Replacements in a minibinder against a Synergistota phosphoesterase

Target phosphoesterase: MSQRLGVIADTHGHADAWEKALKIWGDVEAILHAGDVLKSGIDTGLADLINISSVPVLIAKGNSDFPKDQESLNWPILSPYVMIWWHGKLILLSHGSHFSQVRELALRSRADLVITGHTHVGSLVREGRTWFLNPGGASLPRGRDPASVALIEESIIQIITLDGELLHYEIW

Starting binder: SFLDEILEKLRELIKPYVTDPNDLKRYIDAYREGLKDINEGQILLIYAKNKEFDVLILIVEKLRGSGEFEVTVIRIPN

Co-folded model of the target and the binder:
């Protein structure tokens, strides 16, 4: 039976993006958030939606995540990164605002997958044994691609737009 | 060292979740890389799932003042 992880980044308080992501992911074991979660100081309703998640929400701190944002969330915002062992895979989750440092850690730790956000541009590329995933910005996408999220399965990683279109598909 | 102490504790905690002993060494080596340069007050989260039954979440904090590591263990049964 395939087991799944939902991946999202750069929501910036957009509750509608979270709701669309939930529909795209379906049933997942956990949700990985690469940071920049809320719109700091403004109640957009997103924190309430994250707080009622039936699965763990693992959050790497982004550059727009401030201490008061943690007061609104039941899931910890973690810095400098999250290390995840998932079904024999080592996954490194970070916002990626200092990408070269994250890349070096991934190589030294022999990570299978590195998940970052920050750029708001979806990408899925391999370097040696390590895959580098950016799910895209769930809000405020950059470049020509629409807002997107990612879905990780046992052997497949996908980047999918919030409207349900496939952007990237890789076997890992 | 405080790092060696926490890594041994992490080894004990994740060992029941690891089928392949070579993976255990690999994971501890990775956690050493992740923990060796974190600052006081910072947290490294470890999420481990081995099979469909249990989720183990370990929240490892480097304590302000002492620089010791403290782990909070969360186990979520399936």
């Amino acid at each position: 039976m395939s087991q799944r992880l939902g991946v999202i980044a750069d929501t910036h308080g957009h509750a509608d993006a979270w709701e669309k992501a939930l529909k795209i992911w379906g049933d997942v074991e956990a949700i990985l958030h690469a940071g920049d979660v809320l719109k700091s100081g403004i109640d957009t309703g997103l924190a309430d939606l994250i707080n009622i998640s039936s699965v763990p929400v693992l959050i790497a701190k982004g550059n727009s995540d401030f201490p008061k944002d943690q007061e609104s969330l039941n899931w910890p915002i973690l810095s400098p990164y999250v290390m995840i062992w998932w079904h024999g895979k080592l996954i490194l989750l970070s916002h990626g605002s200092h990408f070269s440092q994250v890349r070096e850690l991934a190589l030294r730790s022999r990570a299978d997958l590195v998940i970052t956000g920050h750029t708001h541009v979806g990408s899925l590329v391999r370097e040696g044994r390590t895959w580098f995933l950016n799910p895209g910005g769930a809000s405020l996408p950059r470049g020509r691609d629409p807002a997107s999220v990612a879905l990780i399965e046992e052997s497949i990683i996908q980047i999918i737009t919030l409207d349900g279109e496939l952007l990237h598909y890789e076997i890992w | 060292s405080f790092l060696d102490e926490i890594l041994e504790k992490l080894r004990e905690l994740i060992k029941p979740y690891v089928t392949d002993p070579n993976d255990l060494k690999r994971y501890i080596d990775a956690y050493r890389e992740g923990l060796k340069d974190i600052n006081e007050g910072q947290i490294l989260l470890i999420y481990a799932k081995n099979k469909e039954f249990d989720v183990l979440i370990l929240i490892v904090e480097k304590l302000r003042g002492s620089g010791e590591f403290e782990v909070t263990v969360i186990r979520i049964p399936n």

All structures and outcomes were inferred from computed predictions, and none was measured.

1. The first design had glutamate in place of Arg26, histidine in place of Glu33 and tryptophan in place of Ile38. Arg26 and Glu33 had formed salt bridges with target Asp112 and Arg108, respectively, and Ile38 had touched target Pro80. After these replacements, predicted affinity was far lower. No reliable pose emerged, though lost charge pairing may have contributed.

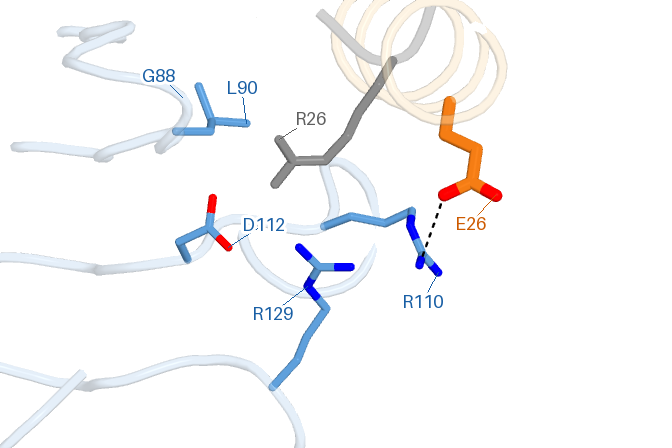
Glutamate (orange) in place of Arg26 (gray), with target Arg110, Asp112 and Arg129 (blue). Each close-up shows one of several predicted models, with close polar atoms joined by dashes; a bond that most other predictions lack is treated as absent in the text.

2. Isoleucine went in place of binder Ala30, a helix residue resting against target Ser109. Versus the working design, still the starting sequence, modelled binding was far weaker. Isoleucine additionally reached target Met83, Trp85 and Leu90, but its branched bulk probably crowded a close fit.

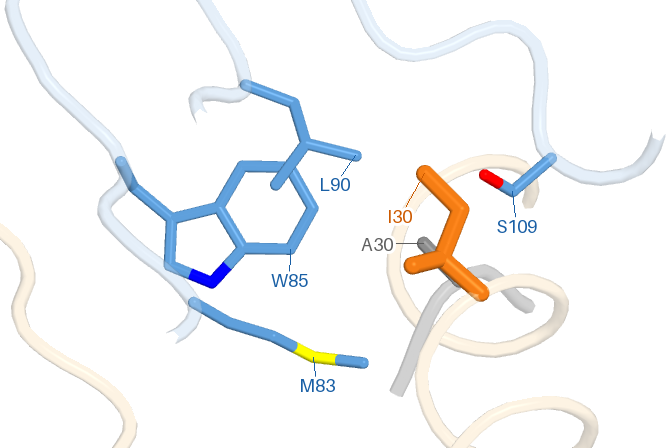
Isoleucine in place of Ala30, with target Met83, Trp85, Leu90 and Ser109.

3. Glycine in place of binder Ala30 removed the methyl group beside target Ser109. The predicted interaction lost much of its strength, and the binder could not be placed confidently. With glycine also at position 34, the helix may have lacked stiffness or packing surface.

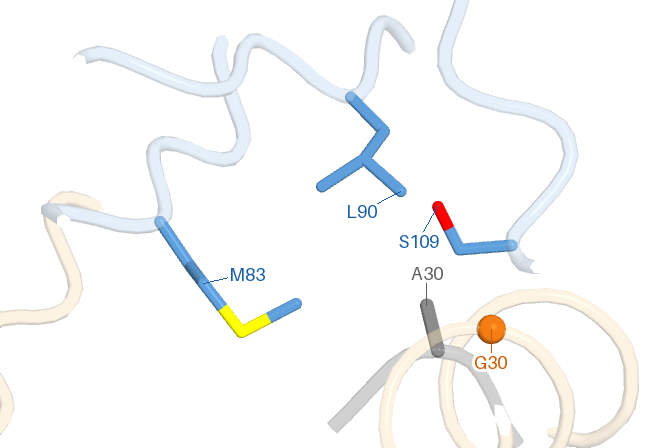
Glycine in place of Ala30, with target Met83, Leu90 and Ser109.

4. This design put threonine in place of Gly34 and methionine in place of both Ile38 and Ala48. The originals had contacted target Tyr81, Pro80 and Trp85, respectively, Gly34 through a backbone hydrogen bond. The combination appeared to impair predicted binding. The methionines kept the old partners, while threonine traded that bond for packing against target Tyr81 and Met83. Binder Leu44 lost target Tyr81, perhaps through crowding.

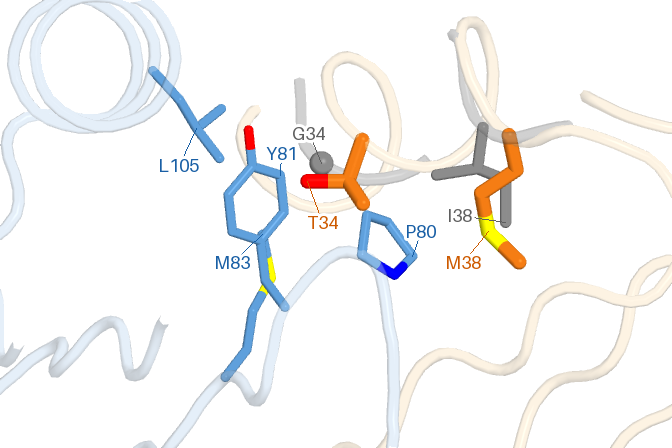
Threonine in place of Gly34 and methionine in place of Ile38, with target Pro80, Tyr81 and Met83.

5. Glutamine went in place of Glu33, which had paired with target Arg108, and methionine in place of Lys49, which had touched target Glu29 and made backbone bonds with target Trp85 and His87. Together they were predicted to be highly detrimental to binding. No dependable pose was available to explain why.

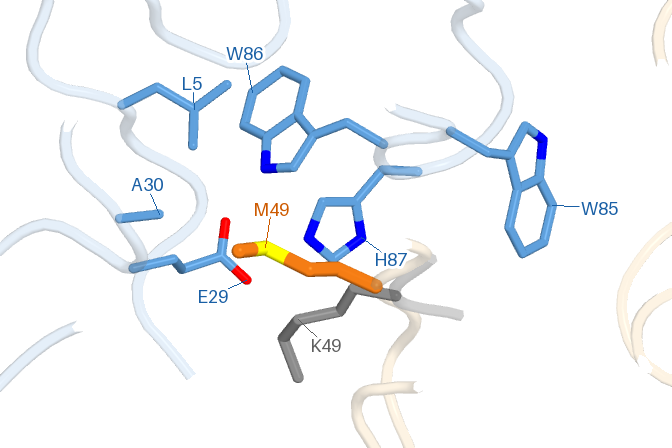
Methionine in place of Lys49, with target Glu29, Trp85 and His87.

6. Phenylalanine went in place of Tyr27, which had hydrogen-bonded to target Trp85 and lain against it and Gly88. Afterward, predicted affinity was higher, and this became the working design. The ring stayed against target Trp85, and binder Tyr31 gained a hydrogen bond to the backbone of target Met83. Shedding the hydroxyl probably suited this largely nonpolar patch.

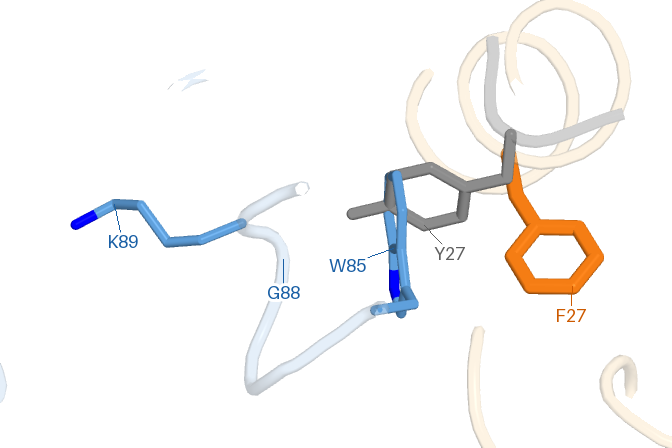
Phenylalanine in place of Tyr27, with target Trp85 and Gly88.

7. Methionine went in place of Gln42, a strand residue that had touched target Leu78 and shared a backbone bond with target Ser79. Against the working design, computed binding was weaker. Methionine only grazed target Ser79 and Tyr81, suggesting that the strand pairing had loosened.

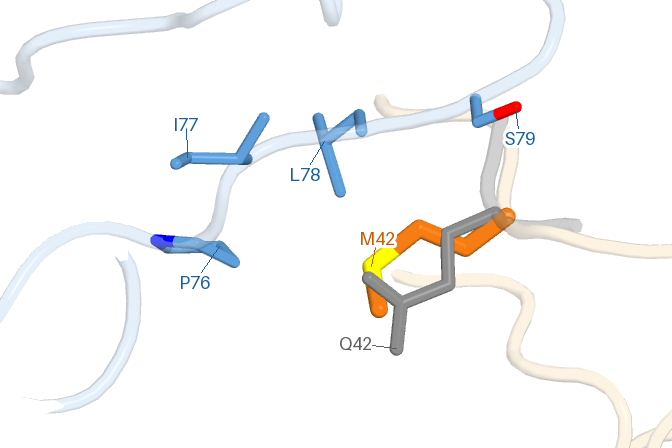
Methionine in place of Gln42, with target Leu78 and Ser79.

8. This design combined alanine in place of Asp37, serine in place of Ile43 and glycine in place of Phe53. On the target, the aspartate had brushed Arg108, the isoleucine had met Tyr81 and Met83, and the phenylalanine Met1. The modelled interaction gained greatly in strength, and all three were carried forward. Ala37 met target Leu105, while the backbones of binder Ser43, Leu45 and Tyr47 gained bonds to target Ser79, Tyr81 and Met83. Fuller strand pairing probably helped, though no replacement could be credited alone.

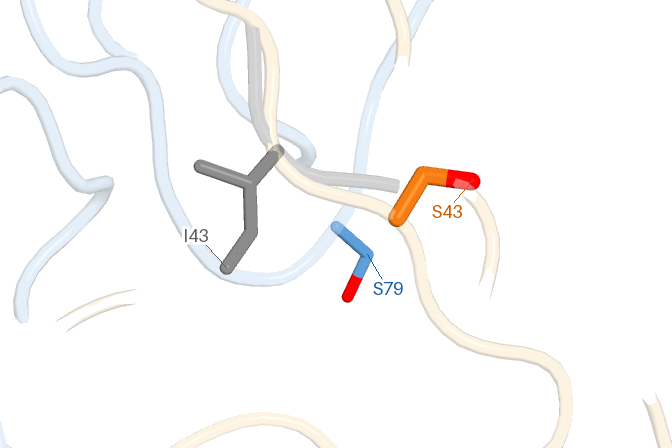
Serine in place of Ile43 beside target Ser79, with the old binder overlaid on the new pose.

9. Arginine went in place of Leu44, which had nestled against target Tyr81 and Met83. It appeared to impair predicted binding severely. Arginine instead touched target Pro80 and bonded to the backbone of target Ser79, while binder Leu45 lost its bond to target Tyr81. A charge was presumably ill suited to leucine's hydrophobic site.

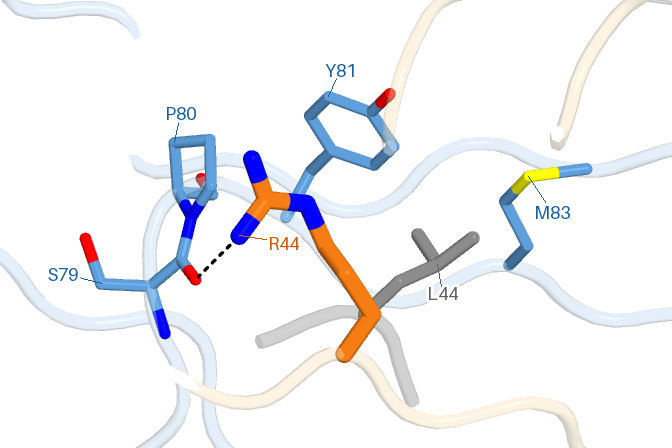
Arginine in place of Leu44, with target Ser79, Pro80, Tyr81 and Met83.

10. Glutamate went in place of Asp23 and histidine in place of Gln42, which had touched target Trp85 and Pro80, respectively. The pair was predicted to be roughly neutral for binding and was not kept. Both contacts survived, and a new hydrogen bond from glutamate to target Trp85 may have offset binder Arg26 losing its salt bridge.

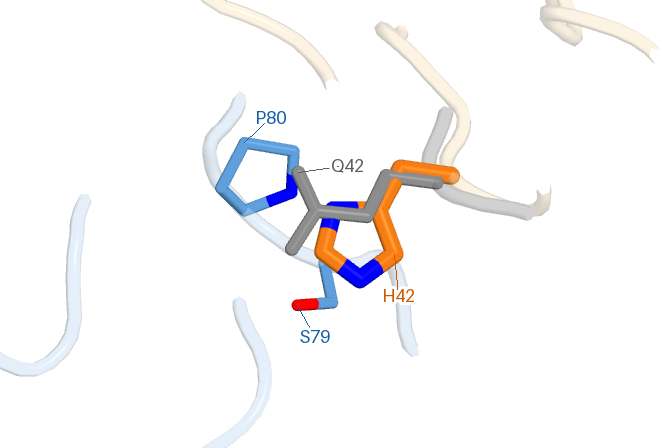
Histidine in place of Gln42, with target Ser79 and Pro80.

11. The binder took methionine in place of Ala30, phenylalanine in place of Leu45 and valine in place of Ile76. On the target, the alanine had touched Ser109, the leucine Leu58, Leu78 and Val82, and the isoleucine, faintly, Pro56. After these replacements, expected affinity was far lower. Methionine reached target Met83, Leu90, Leu92 and Ala111, phenylalanine lost target Val82, and valine had no lasting contact. Crowding at position 30 was plausible but not isolated.

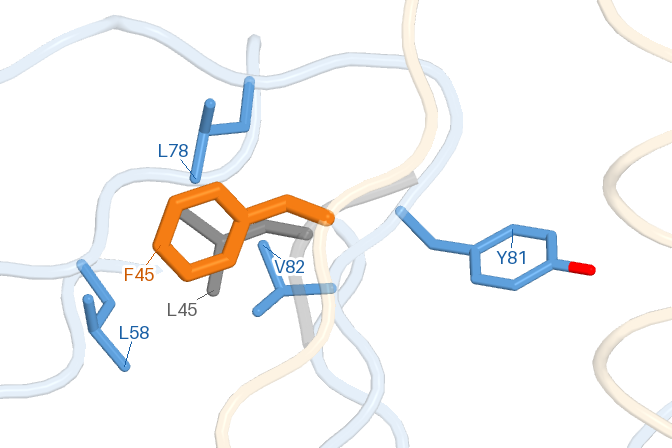
Phenylalanine in place of Leu45, with target Leu58, Leu78 and Val82.

12. Isoleucine went in place of Arg26, which had contacted target Trp85, Gly88 and Asp112 while lying near target Arg129. Versus the working design, predicted binding was about equivalent, so arginine stayed. Isoleucine made no persistent contact, suggesting that repulsion from target Arg129 had partly cancelled the arginine's attractions.

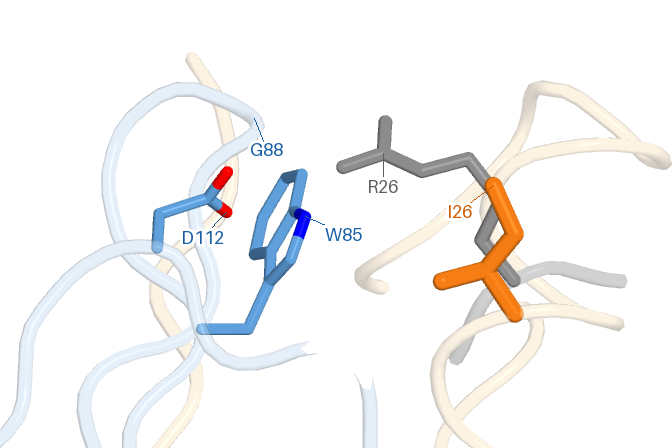
Isoleucine in place of Arg26, with target Trp85, Gly88 and Asp112.

13. Phenylalanine went in place of Gln42, beside target Pro80, and isoleucine in place of Tyr47, which had hydrogen-bonded to target Glu29 and covered target Ala30, Leu58 and Ile84. The computed interaction lost strength. Phenylalanine made only glancing contact, and isoleucine lost target Glu29, Ala30 and a backbone bond to Met83. Tyrosine's reach and hydroxyl may have mattered, though either replacement could have been responsible.

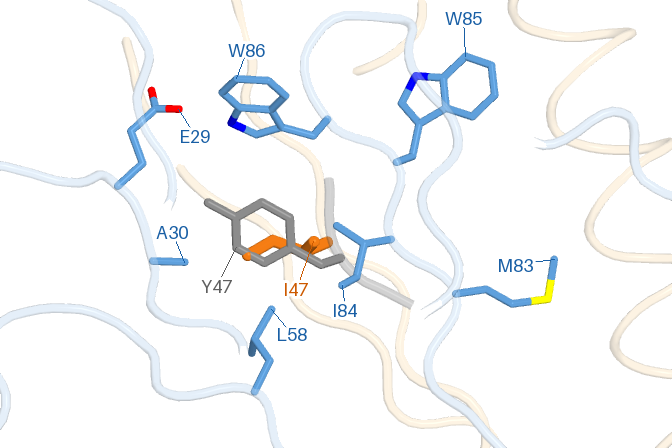
Isoleucine in place of Tyr47, with target Glu29, Leu58, Met83 and Ile84.

14. Isoleucine went in place of Tyr31, which had contacted target Met83 and Leu90, and arginine in place of Lys49, which had bonded to target Gln3 and Glu29. The pair appeared to improve modelled binding and entered the working design. Arginine kept the salt bridge with target Glu29 and added a hydrogen bond to its backbone. Isoleucine only skimmed target Met83, perhaps making room for binder Phe27, which now reached target Met83, Ile84 and Leu90.

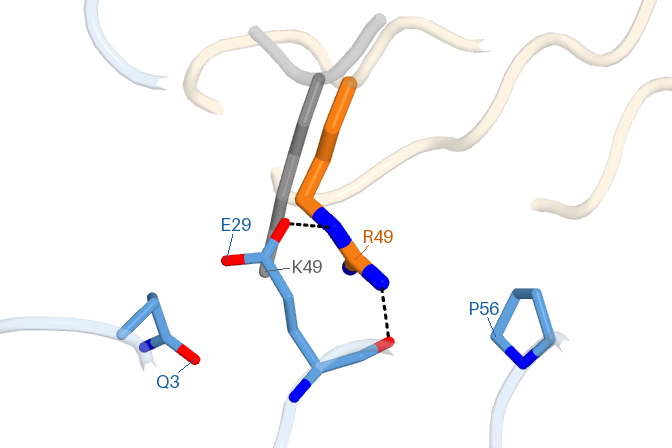
Arginine in place of Lys49, with target Gln3, Glu29 and Pro56.

15. The binder took glycine in place of Ala30, alanine in place of Gly34 and lysine in place of Arg49. On the target, the old alanine had met Met83, Leu90 and Ser109, the glycine had brushed Met83 and Leu105, and the arginine had held Glu29. The set was predicted to be about neutral for binding and was not adopted. Lysine kept the salt bridge. Ala34 settled against target Met83 and Leu105, possibly compensating for the methyl lost one helical turn away.

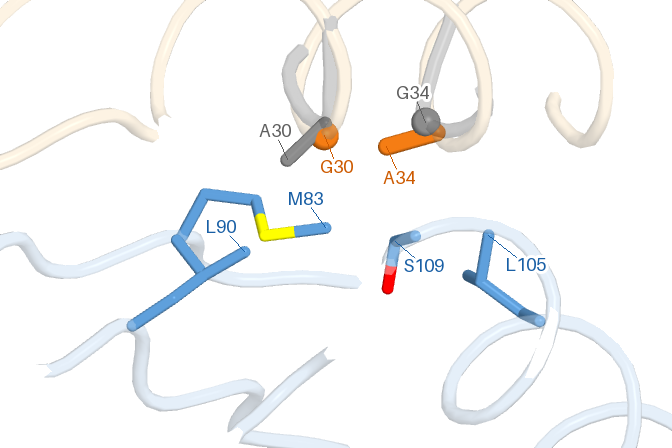
Glycine in place of Ala30 and alanine in place of Gly34, with target Met83, Leu90, Leu105 and Ser109.

16. Valine went in place of Leu45, whose side chain had touched target Leu58, Pro76 and Val82. Afterward, predicted affinity was about the same, and leucine stayed. Of these partners valine kept only Val82, but the backbone bonds to target Tyr81 and Met83 persisted and probably mattered more.

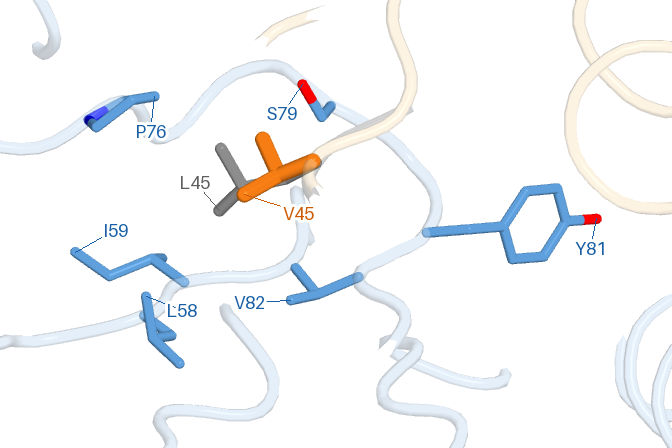
Valine in place of Leu45, with target Leu58, Pro76, Tyr81 and Val82.

17. Tyrosine went in place of Glu33, which had lain against target Arg108 and Ser109. Versus the working design, computed binding was about equivalent, and glutamate stayed. Tyrosine kept both contacts, suggesting that a negative charge was dispensable here.

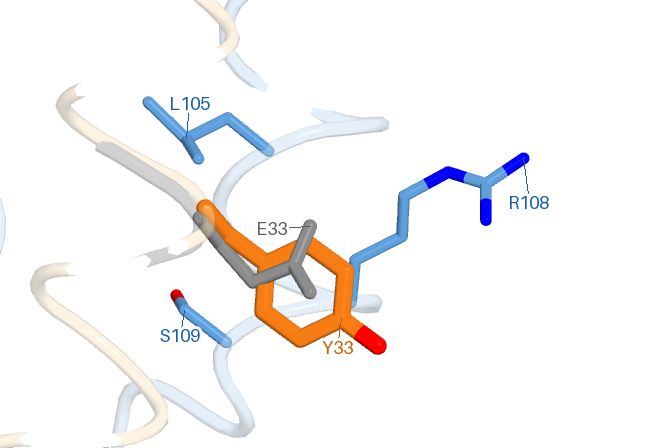
Tyrosine in place of Glu33, with target Leu105, Arg108 and Ser109.

Design 14 was the best overall, with predicted binding far stronger than at the start. It carried the replacements Phe27, Ile31, Ala37, Ser43, Arg49 and Gly53.

Final binder: SFLDEILEKLRELIKPYVTDPNDLKRFIDAIREGLKAINEGQSLLIYARNKEGDVLILIVEKLRGSGEFEVTVIRIPN

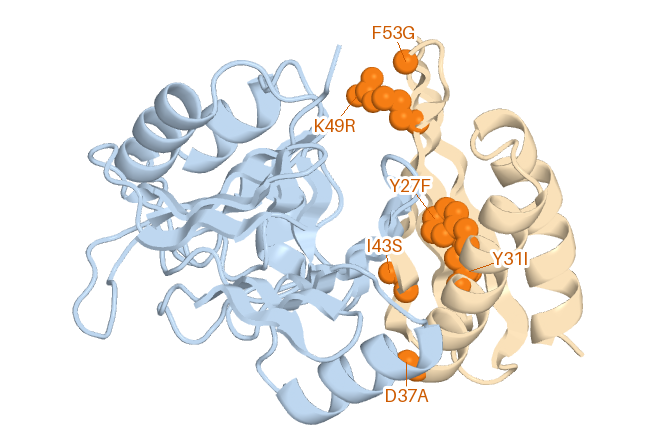
The final complex, with the target pale blue, the binder pale orange and side chains differing from the start as orange spheres.

The predictions favored a binder strand paired with the backbone of target Tyr81, Met83 and Trp85. Along it they favored hydrophobic Leu44, leucine or valine at 45, Tyr47 over target Leu58 and Ile84, and a positive side chain at 49 facing target Glu29. Binder Ser43, Ala37 and Gly53 were supported only as a group, as were Ile31 and Arg49.

On the binder helix, they favored nonpolar Phe27 and small Ala30 against the target patch around Met83, Trp85 and Leu90, while positions 26 and 33 each tolerated an uncharged residue. They argued against bulk at binder position 30, glycine at both 30 and 34, methionine at 42 and arginine at 44.